Engineer: This site on a YdhG-like domain-containing protein from Actinomycetes mixes aromatic rings with lysines, arginines and exposed loop backbone. A binder has to cover the greasy parts while finding partners for the polar groups it buries.

The target is: MAELTDYLATLDEPERLLLDGIRVRALELAPDATEGVSYGMPALRYRDKPLLAVRAAATHLSVFPFSAAVVEAVAPELGGYSLSKGTIRFSADRPLPPQVLTRIIALRREEIDAAR

The starting 73-residue minibinder is: LRALMRAFYRAPLEIVRTTSSPSEADGALDAILEYYTDLGYQAGFTRRERRAFRRYLRRVIRLMFRLVALRLQ

The predicted pose of the binder on its target:
């Protein structure tokens, strides 16, 4: 199934390209992940858990790592970005730093693996 | 409003079934709140409808957080 890809195809540029880049990076770092639906939203799933979702909200772009601990761990590297317990917000004018994105994905995958 | 609630229908049970820690529960609940309030906004729901829906989500989220916390004790 291609639920996240199908969602992204509905978006205008540059949001589509930026969020698709996050999807691709996540699949590179977690090649066993698959596209699906978690909590009714399109998401990447890994070992029967939600790994990551992305969304073009009305006023910003969002990454959902589905973990407060992941957000807390990367928060020191995200000064100036809007964060809540499960949401990392950014804009097309200020993409997430690539090294931080890599850490977000790696930490969430590790958390899922450790919980097995 | 009712269509949006139907879209949310399965999330509470999925939260209980798929979260292994308070961290995952907090992250999932926050993501759900963010996603569905934005979905309503983009669908053109009135401010009154969005407030009602957000209140409903908060009540459900608080219950789900309590259930996950009890399961992890």
């Amino acid at each position: 199934m291609a639920e996240l890809t199908d969602y992204l195809a509905t978006l205008d540029e540059p949001e589509r390209l930026l969020l698709d880049g996050i999807r691709v990076r996540a699949l590179e770092l977690a090649p066993d992940a698959t596209e699906g639906v978690s909590y009714g939203m399109p998401a990447l799933r890994y070992r029967d858990k939600p790994l990551l979702a992305v969304r073009a909200a009305a006023t910003h772009l969002s990454v959902f790592p589905f973990s407060a601990a992941v957000v807390e761990a990367v928060a020191p590297e995200l000064g100036g970005y809007s964060l809540s317990k499960g949401t990392i917000r950014f804009s097309a004018d200020r993409p997430l730093p690539p090294q931080v994105l890599t850490r977000i994905i790696a930490l969430r995958r590790e958390e899922i693996d450790a919980a097995r | 409003l009712r269509a949006l609630m139907r879209a949310f229908y399965r999330a509470p049970l999925e939260i209980v079934r798929t979260t292994s820690s308070p961290s995952e529960a907090d992250g999932a609940l926050d993501a759900i709140l963010e996603y569905y309030t934005d979905l309503g906004y983009q669908a053109g729901f009135t401010r009154r409808e969005r407030r009602a829906f957000r209140r409903y989500l908060r009540r459900v989220i608080r219950l789900m957080f309590r259930l996950v916390a009890l399961r992890l004790q």

Analyst: Every structure and binding effect here is predicted from modelled interfaces, not measured.

Engineer: Each candidate makes one change to the incumbent, the best binder so far. In helix 2, binder Asp38 forms a salt bridge with target Arg55, rests against Ala57 and hydrogen-bonds to the Ala58 backbone. Say whether Asp38 to Trp raises binding.

Analyst: It doesn't; predicted binding is flat. Tryptophan lies against target Arg55 and Ala57 and bonds to the Ala56 backbone, perhaps offsetting the lost bridge.

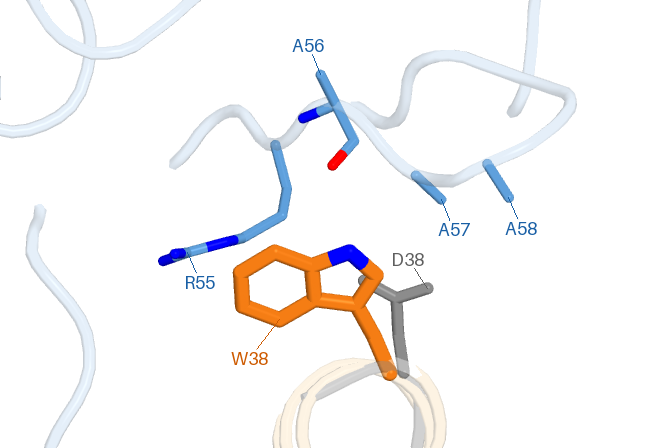
Binder Asp38 (gray) to Trp (orange), with target Arg55, Ala56, Ala57 and Ala58 in blue. Throughout, dashed lines are the polar contacts of just the one model drawn; the discussion ignores those that don't recur across predictions.

Engineer: What does Asp38 to Lys, reversing the charge facing target Arg55, do to the strength of the complex?

Analyst: Nothing notable is predicted. Lysine keeps only the contact with target Ala57, so that bridge seems dispensable.

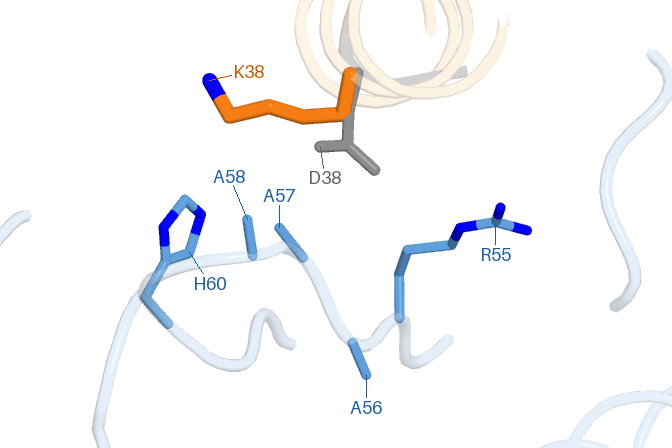
Binder Asp38 to Lys, with target Arg55, Ala57 and His60.

Engineer: Binder Ser23, early in helix 2, hydrogen-bonds to target Ser67 and the backbone of Ala68 and Ala69. Is Ser23 to Asp neutral?

Analyst: Yes, in the model. Aspartate touches target Ala69 and keeps the backbone-to-backbone bond with Ala68, which may matter more than the hydroxyl.

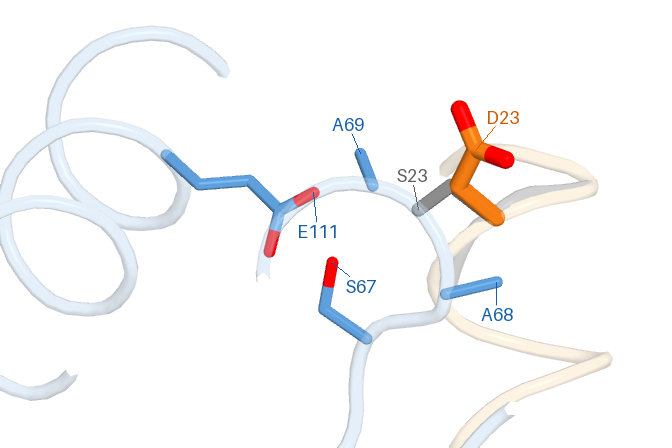
Binder Ser23 to Asp, with target Ser67, Ala68 and Ala69.

Engineer: Next door, binder Glu24 forms salt bridges with target Lys49 and Arg108, though it sits near Glu111. Does Glu24 to Tyr raise binding?

Analyst: It doesn't; it lowers predicted binding. Tyrosine only grazes target Phe66 and Arg108, and binder Ser20 loses its bond to target Lys49. Losing both bridges probably outweighs any relief from the nearby negative charge.

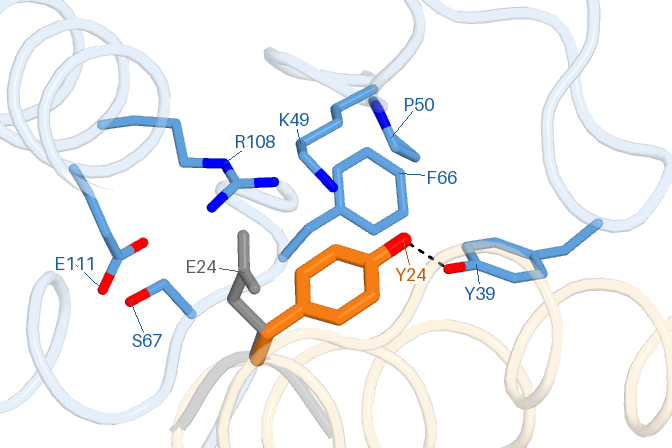
Binder Glu24 to Tyr, with target Lys49, Phe66, Arg108 and Glu111.

Engineer: Binder Thr18, in helix 1, hydrogen-bonds to target Tyr39. What does Thr18 to Ser do to the complex?

Analyst: Its computed strength hardly moves. Serine merely brushes target Tyr39, Lys49 and Pro50, suggesting the lost bond contributes little.

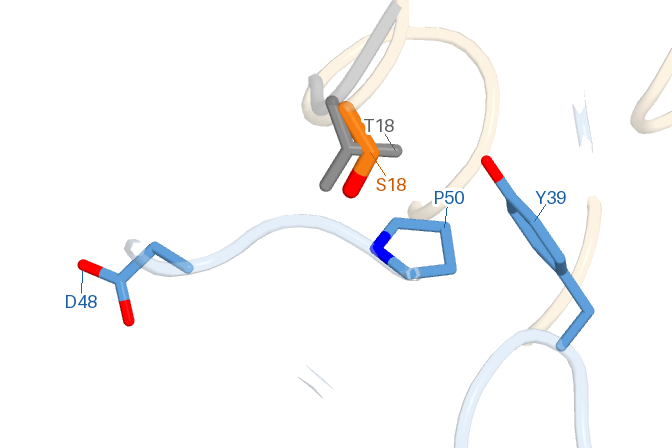
Binder Thr18 to Ser, with target Tyr39, Asp48 and Pro50.

Engineer: Binder Gln42, in helix 2, bonds to the backbone of target Ala56. Is Gln42 to Arg neutral for binding?

Analyst: Yes, by prediction. Arginine bonds to the backbone of target Ala56 and Ala57, but repulsion from Arg55 may cancel the gain.

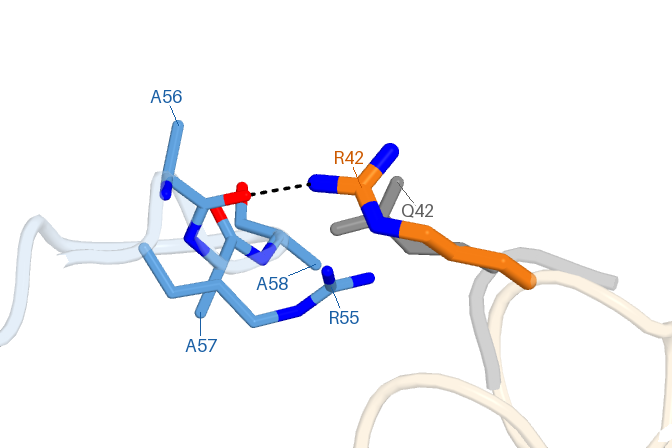
Binder Gln42 to Arg, with target Arg55, Ala56 and Ala57.

Engineer: On the same helix, binder Tyr36 bonds to the backbone of target Tyr39. Say whether Tyr36 to Lys raises binding.

Analyst: It doesn't; modelled binding is level. Lysine finds no lasting partner, and binder Glu14 loses its bridge to target Arg45. A new bond from binder Tyr35 to the target's Gly40 backbone may compensate.

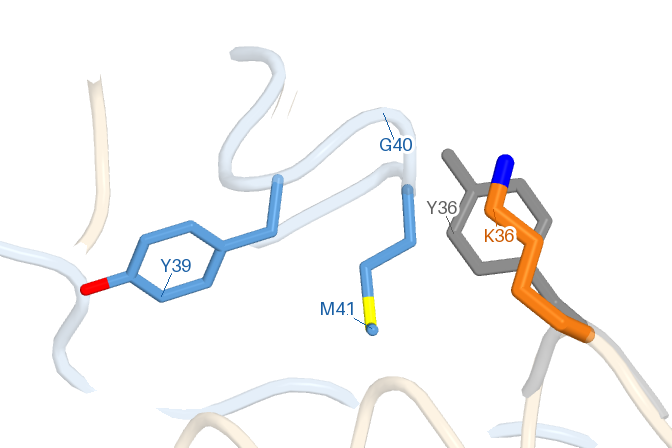
Binder Tyr36 to Lys, with target Tyr39, Gly40 and Met41.

Engineer: Binder Gly27, in helix 2, lightly touches target Phe66, Ser67, Ala68, Lys85 and Gly86. What does Gly27 to His do to the complex?

Analyst: It is predicted to weaken it greatly. Histidine presses against target Phe66, Ser67 and Ala68 and bonds to the Ser67 backbone. However, binder Asp30 and Ala31 lose their packing against target Ser84 and Phe66, respectively. The bulk probably keeps the helix from seating closely.

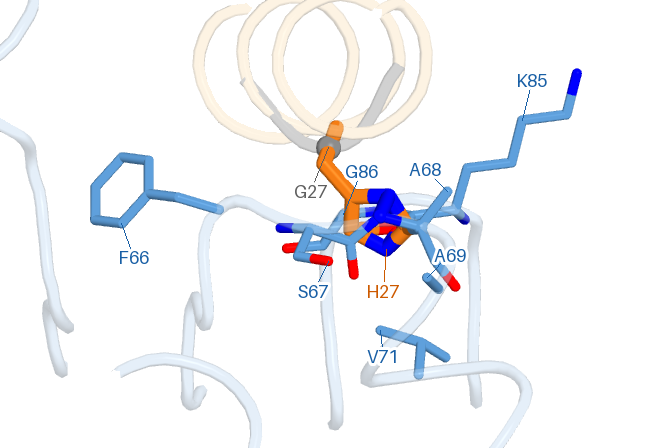
Binder Gly27 to His, with target Phe66, Ser67, Ala68 and Lys85.

Engineer: Is Gly27 to Leu, a nonpolar side chain facing those same residues, neutral?

Analyst: No, it's severely detrimental in the model. Leucine only skims target Phe66, Ser67 and Ala68, while binder Ala11 and Glu14 lose contacts around target Ser38 and Tyr39. Two different chemistries faring so poorly suggests a lack of room.

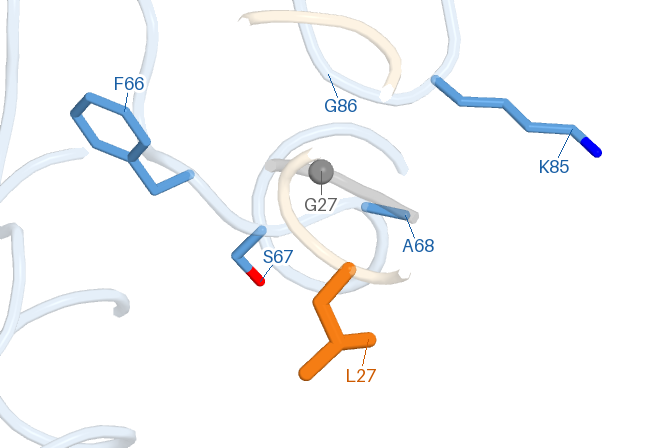
Binder Gly27 to Leu, with target Phe66, Ser67, Ala68 and Gly86.

Engineer: The start remains the incumbent. Its Phe65, in helix 3, has no stable target contact. Does Phe65 to Glu raise binding?

Analyst: It does, by prediction, and this candidate becomes the incumbent. Glutamate has no stable contact either. Binder Glu24 now packs against target Lys49, while binder Glu14 loses its bridge to target Arg45. Those shifts don't clearly explain the gain.

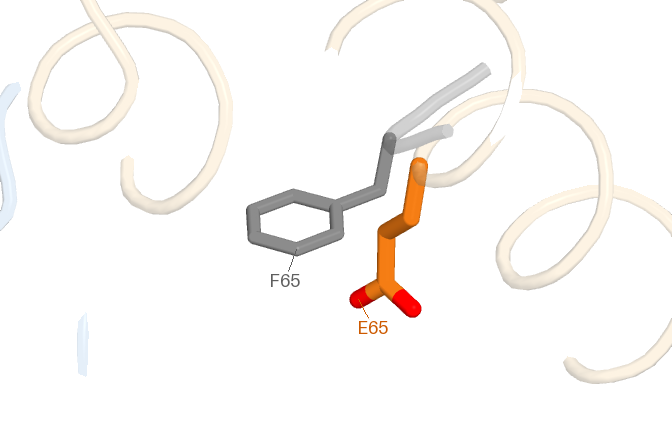
Binder Phe65 to Glu, with no target residue close enough to draw.

Engineer: Binder Thr46 sits in a loop without a target partner. What does Thr46 to Ser do to binding?

Analyst: Nothing notable is expected. Serine also stays off the interface. The bridge from binder Glu14 to target Arg45 returns, apparently to little effect.

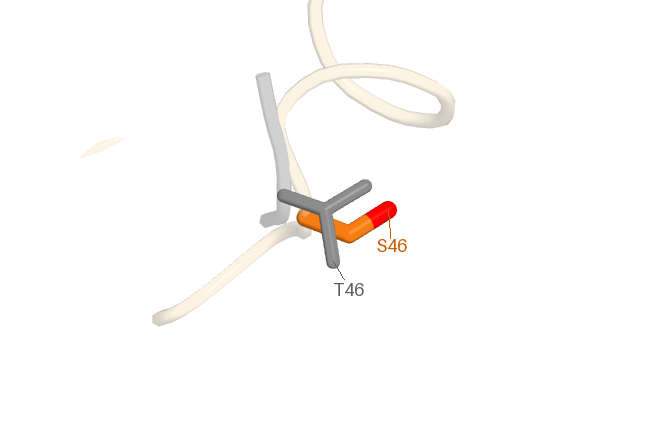
Binder Thr46 to Ser, with no target residue nearby.

Engineer: Binder Leu39, in helix 2, leans on target Arg55. Is Leu39 to Glu neutral?

Analyst: Yes, as computed. Glutamate keeps that packing and adds a salt bridge to target Arg55, which may only repay the cost of stripping water from the charges.

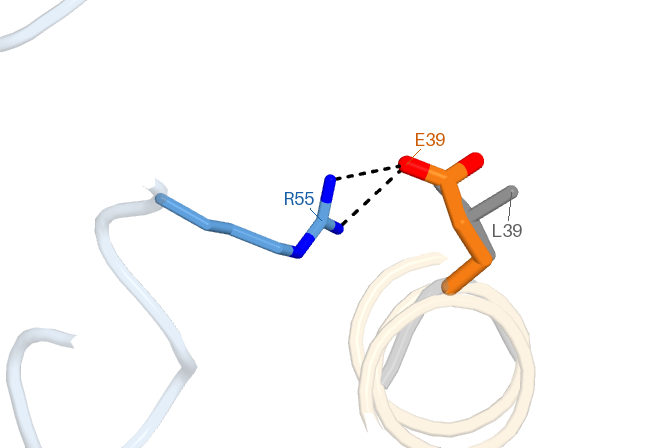
Binder Leu39 to Glu, with target Arg55.

Engineer: Binder Leu57, in helix 3, makes no persistent target contact. Say whether Leu57 to Ala raises binding.

Analyst: It does in the model, so Ala57 joins Glu65 in the incumbent. Alanine stays off the interface, but binder Thr18 gains a backbone hydrogen bond to target Lys49, and binder Glu34 bonds to target Ser62. The smaller side chain may let the helices settle differently.

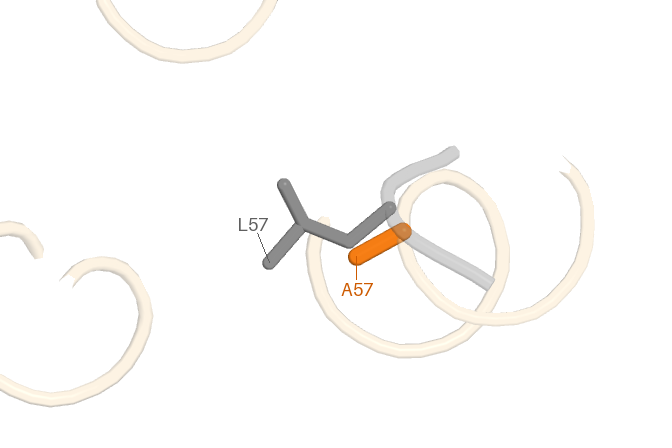
Binder Leu57 to Ala, with no target residue in drawing range.

Engineer: On this incumbent, what does Thr46 to Ser, still away from the target, do to the complex?

Analyst: Again, nothing notable is predicted. No contacts shift, and threonine stays.

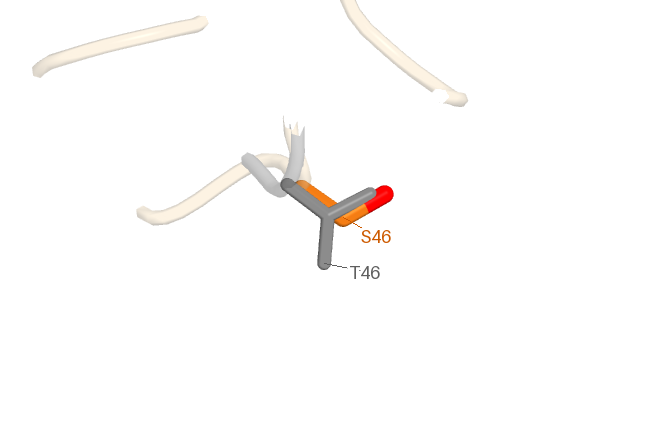
Binder Thr46 to Ser, with no target residue close enough to show.

Engineer: Binder Glu34, in helix 2, bonds to target His60 and Ser62, lies against Phe64 and Thr87, and pairs with Arg89. Is Glu34 to Asp neutral?

Analyst: Yes, predicted binding holds. The shorter acid loses only the bond to target His60, so the carboxylate may matter more than its reach.

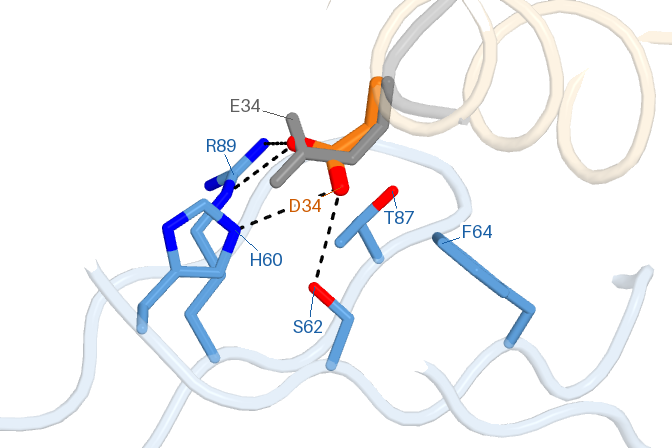
Binder Glu34 to Asp, with target His60, Ser62, Phe64 and Arg89.

Engineer: Binder Gln42 still bonds to the target's Ala56 backbone. Does Gln42 to Arg raise binding on this incumbent?

Analyst: It doesn't; computed binding is flat. Arginine again adds a bond to the target's Ala57 backbone, probably offset by the like charge of target Arg55.

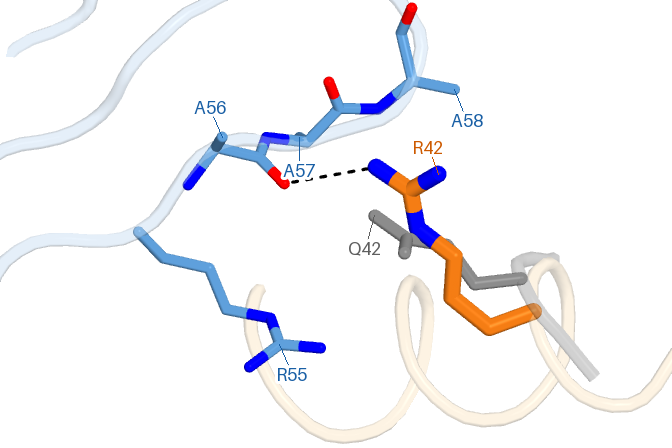
Binder Gln42 to Arg, with target Arg55 through Ala58.

Engineer: Binder Pro12, in helix 1, has no regular target contact. What does Pro12 to Gly do to the complex?

Analyst: It strengthens it in the prediction, and the change is kept. Glycine adds no contacts to explain this. Removing proline's rigid ring might ease the helix beside target Tyr39.

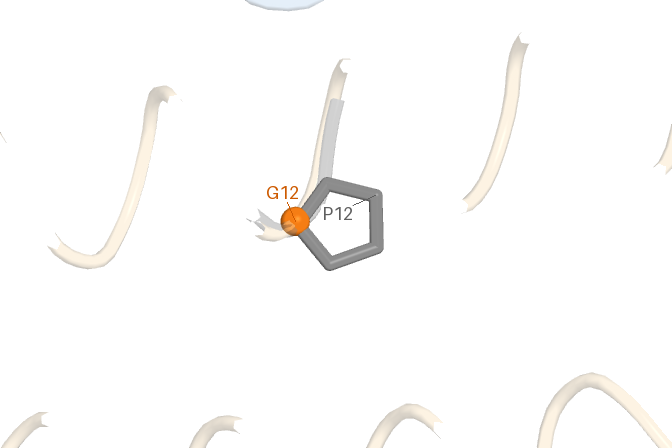
Binder Pro12 to Gly, with no target residue near enough to draw.

Engineer: Which candidate ranks best overall?

Analyst: The one combining Phe65 to Glu, Leu57 to Ala and Pro12 to Gly. Its predicted binding is far better than the start's, and its interface is modelled with confidence.

Its sequence is: LRALMRAFYRAGLEIVRTTSSPSEADGALDAILEYYTDLGYQAGFTRRERRAFRRYARRVIRLMERLVALRLQ

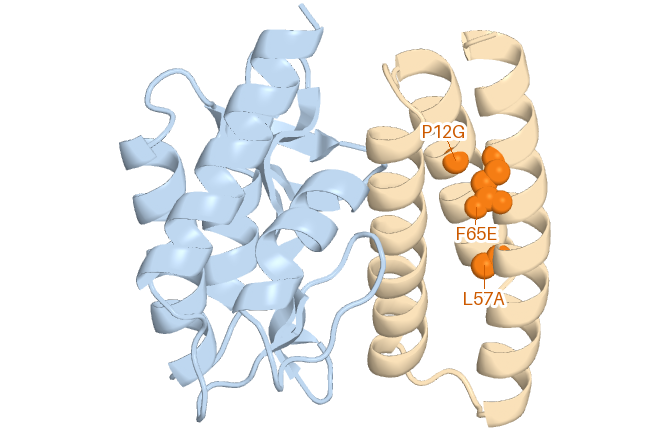
The whole final complex, with the target pale blue, the binder pale orange and side chains that differ from the start as orange spheres.

Engineer: What does this target want from a binder?

Analyst: The predictions favor a closely seated helix 2, with glycine at binder position 27 and glutamate at 24 facing target Lys49 and Arg108. Either acid serves at binder position 34, opposite target Arg89.

Other contacts persist in the best model, though no change tests them. Binder Ala11, Ile15, Ala28 and Ile32 give target Tyr39 a nonpolar cradle. Binder Ala31 meets target Phe64 and Phe66, binder Tyr35 covers target Met41 and Pro42, and binder Asp30 hydrogen-bonds to the target loop from Ser84 to Thr87.

Binder positions 38, 39 and 42, around target Arg55, tolerate the changes tried without benefit. The predicted gains all come from positions outside the interface, so the supporting helices deserve attention. Above all, the predictions favor avoiding bulk at binder position 27 and preserving the salt bridges at 24.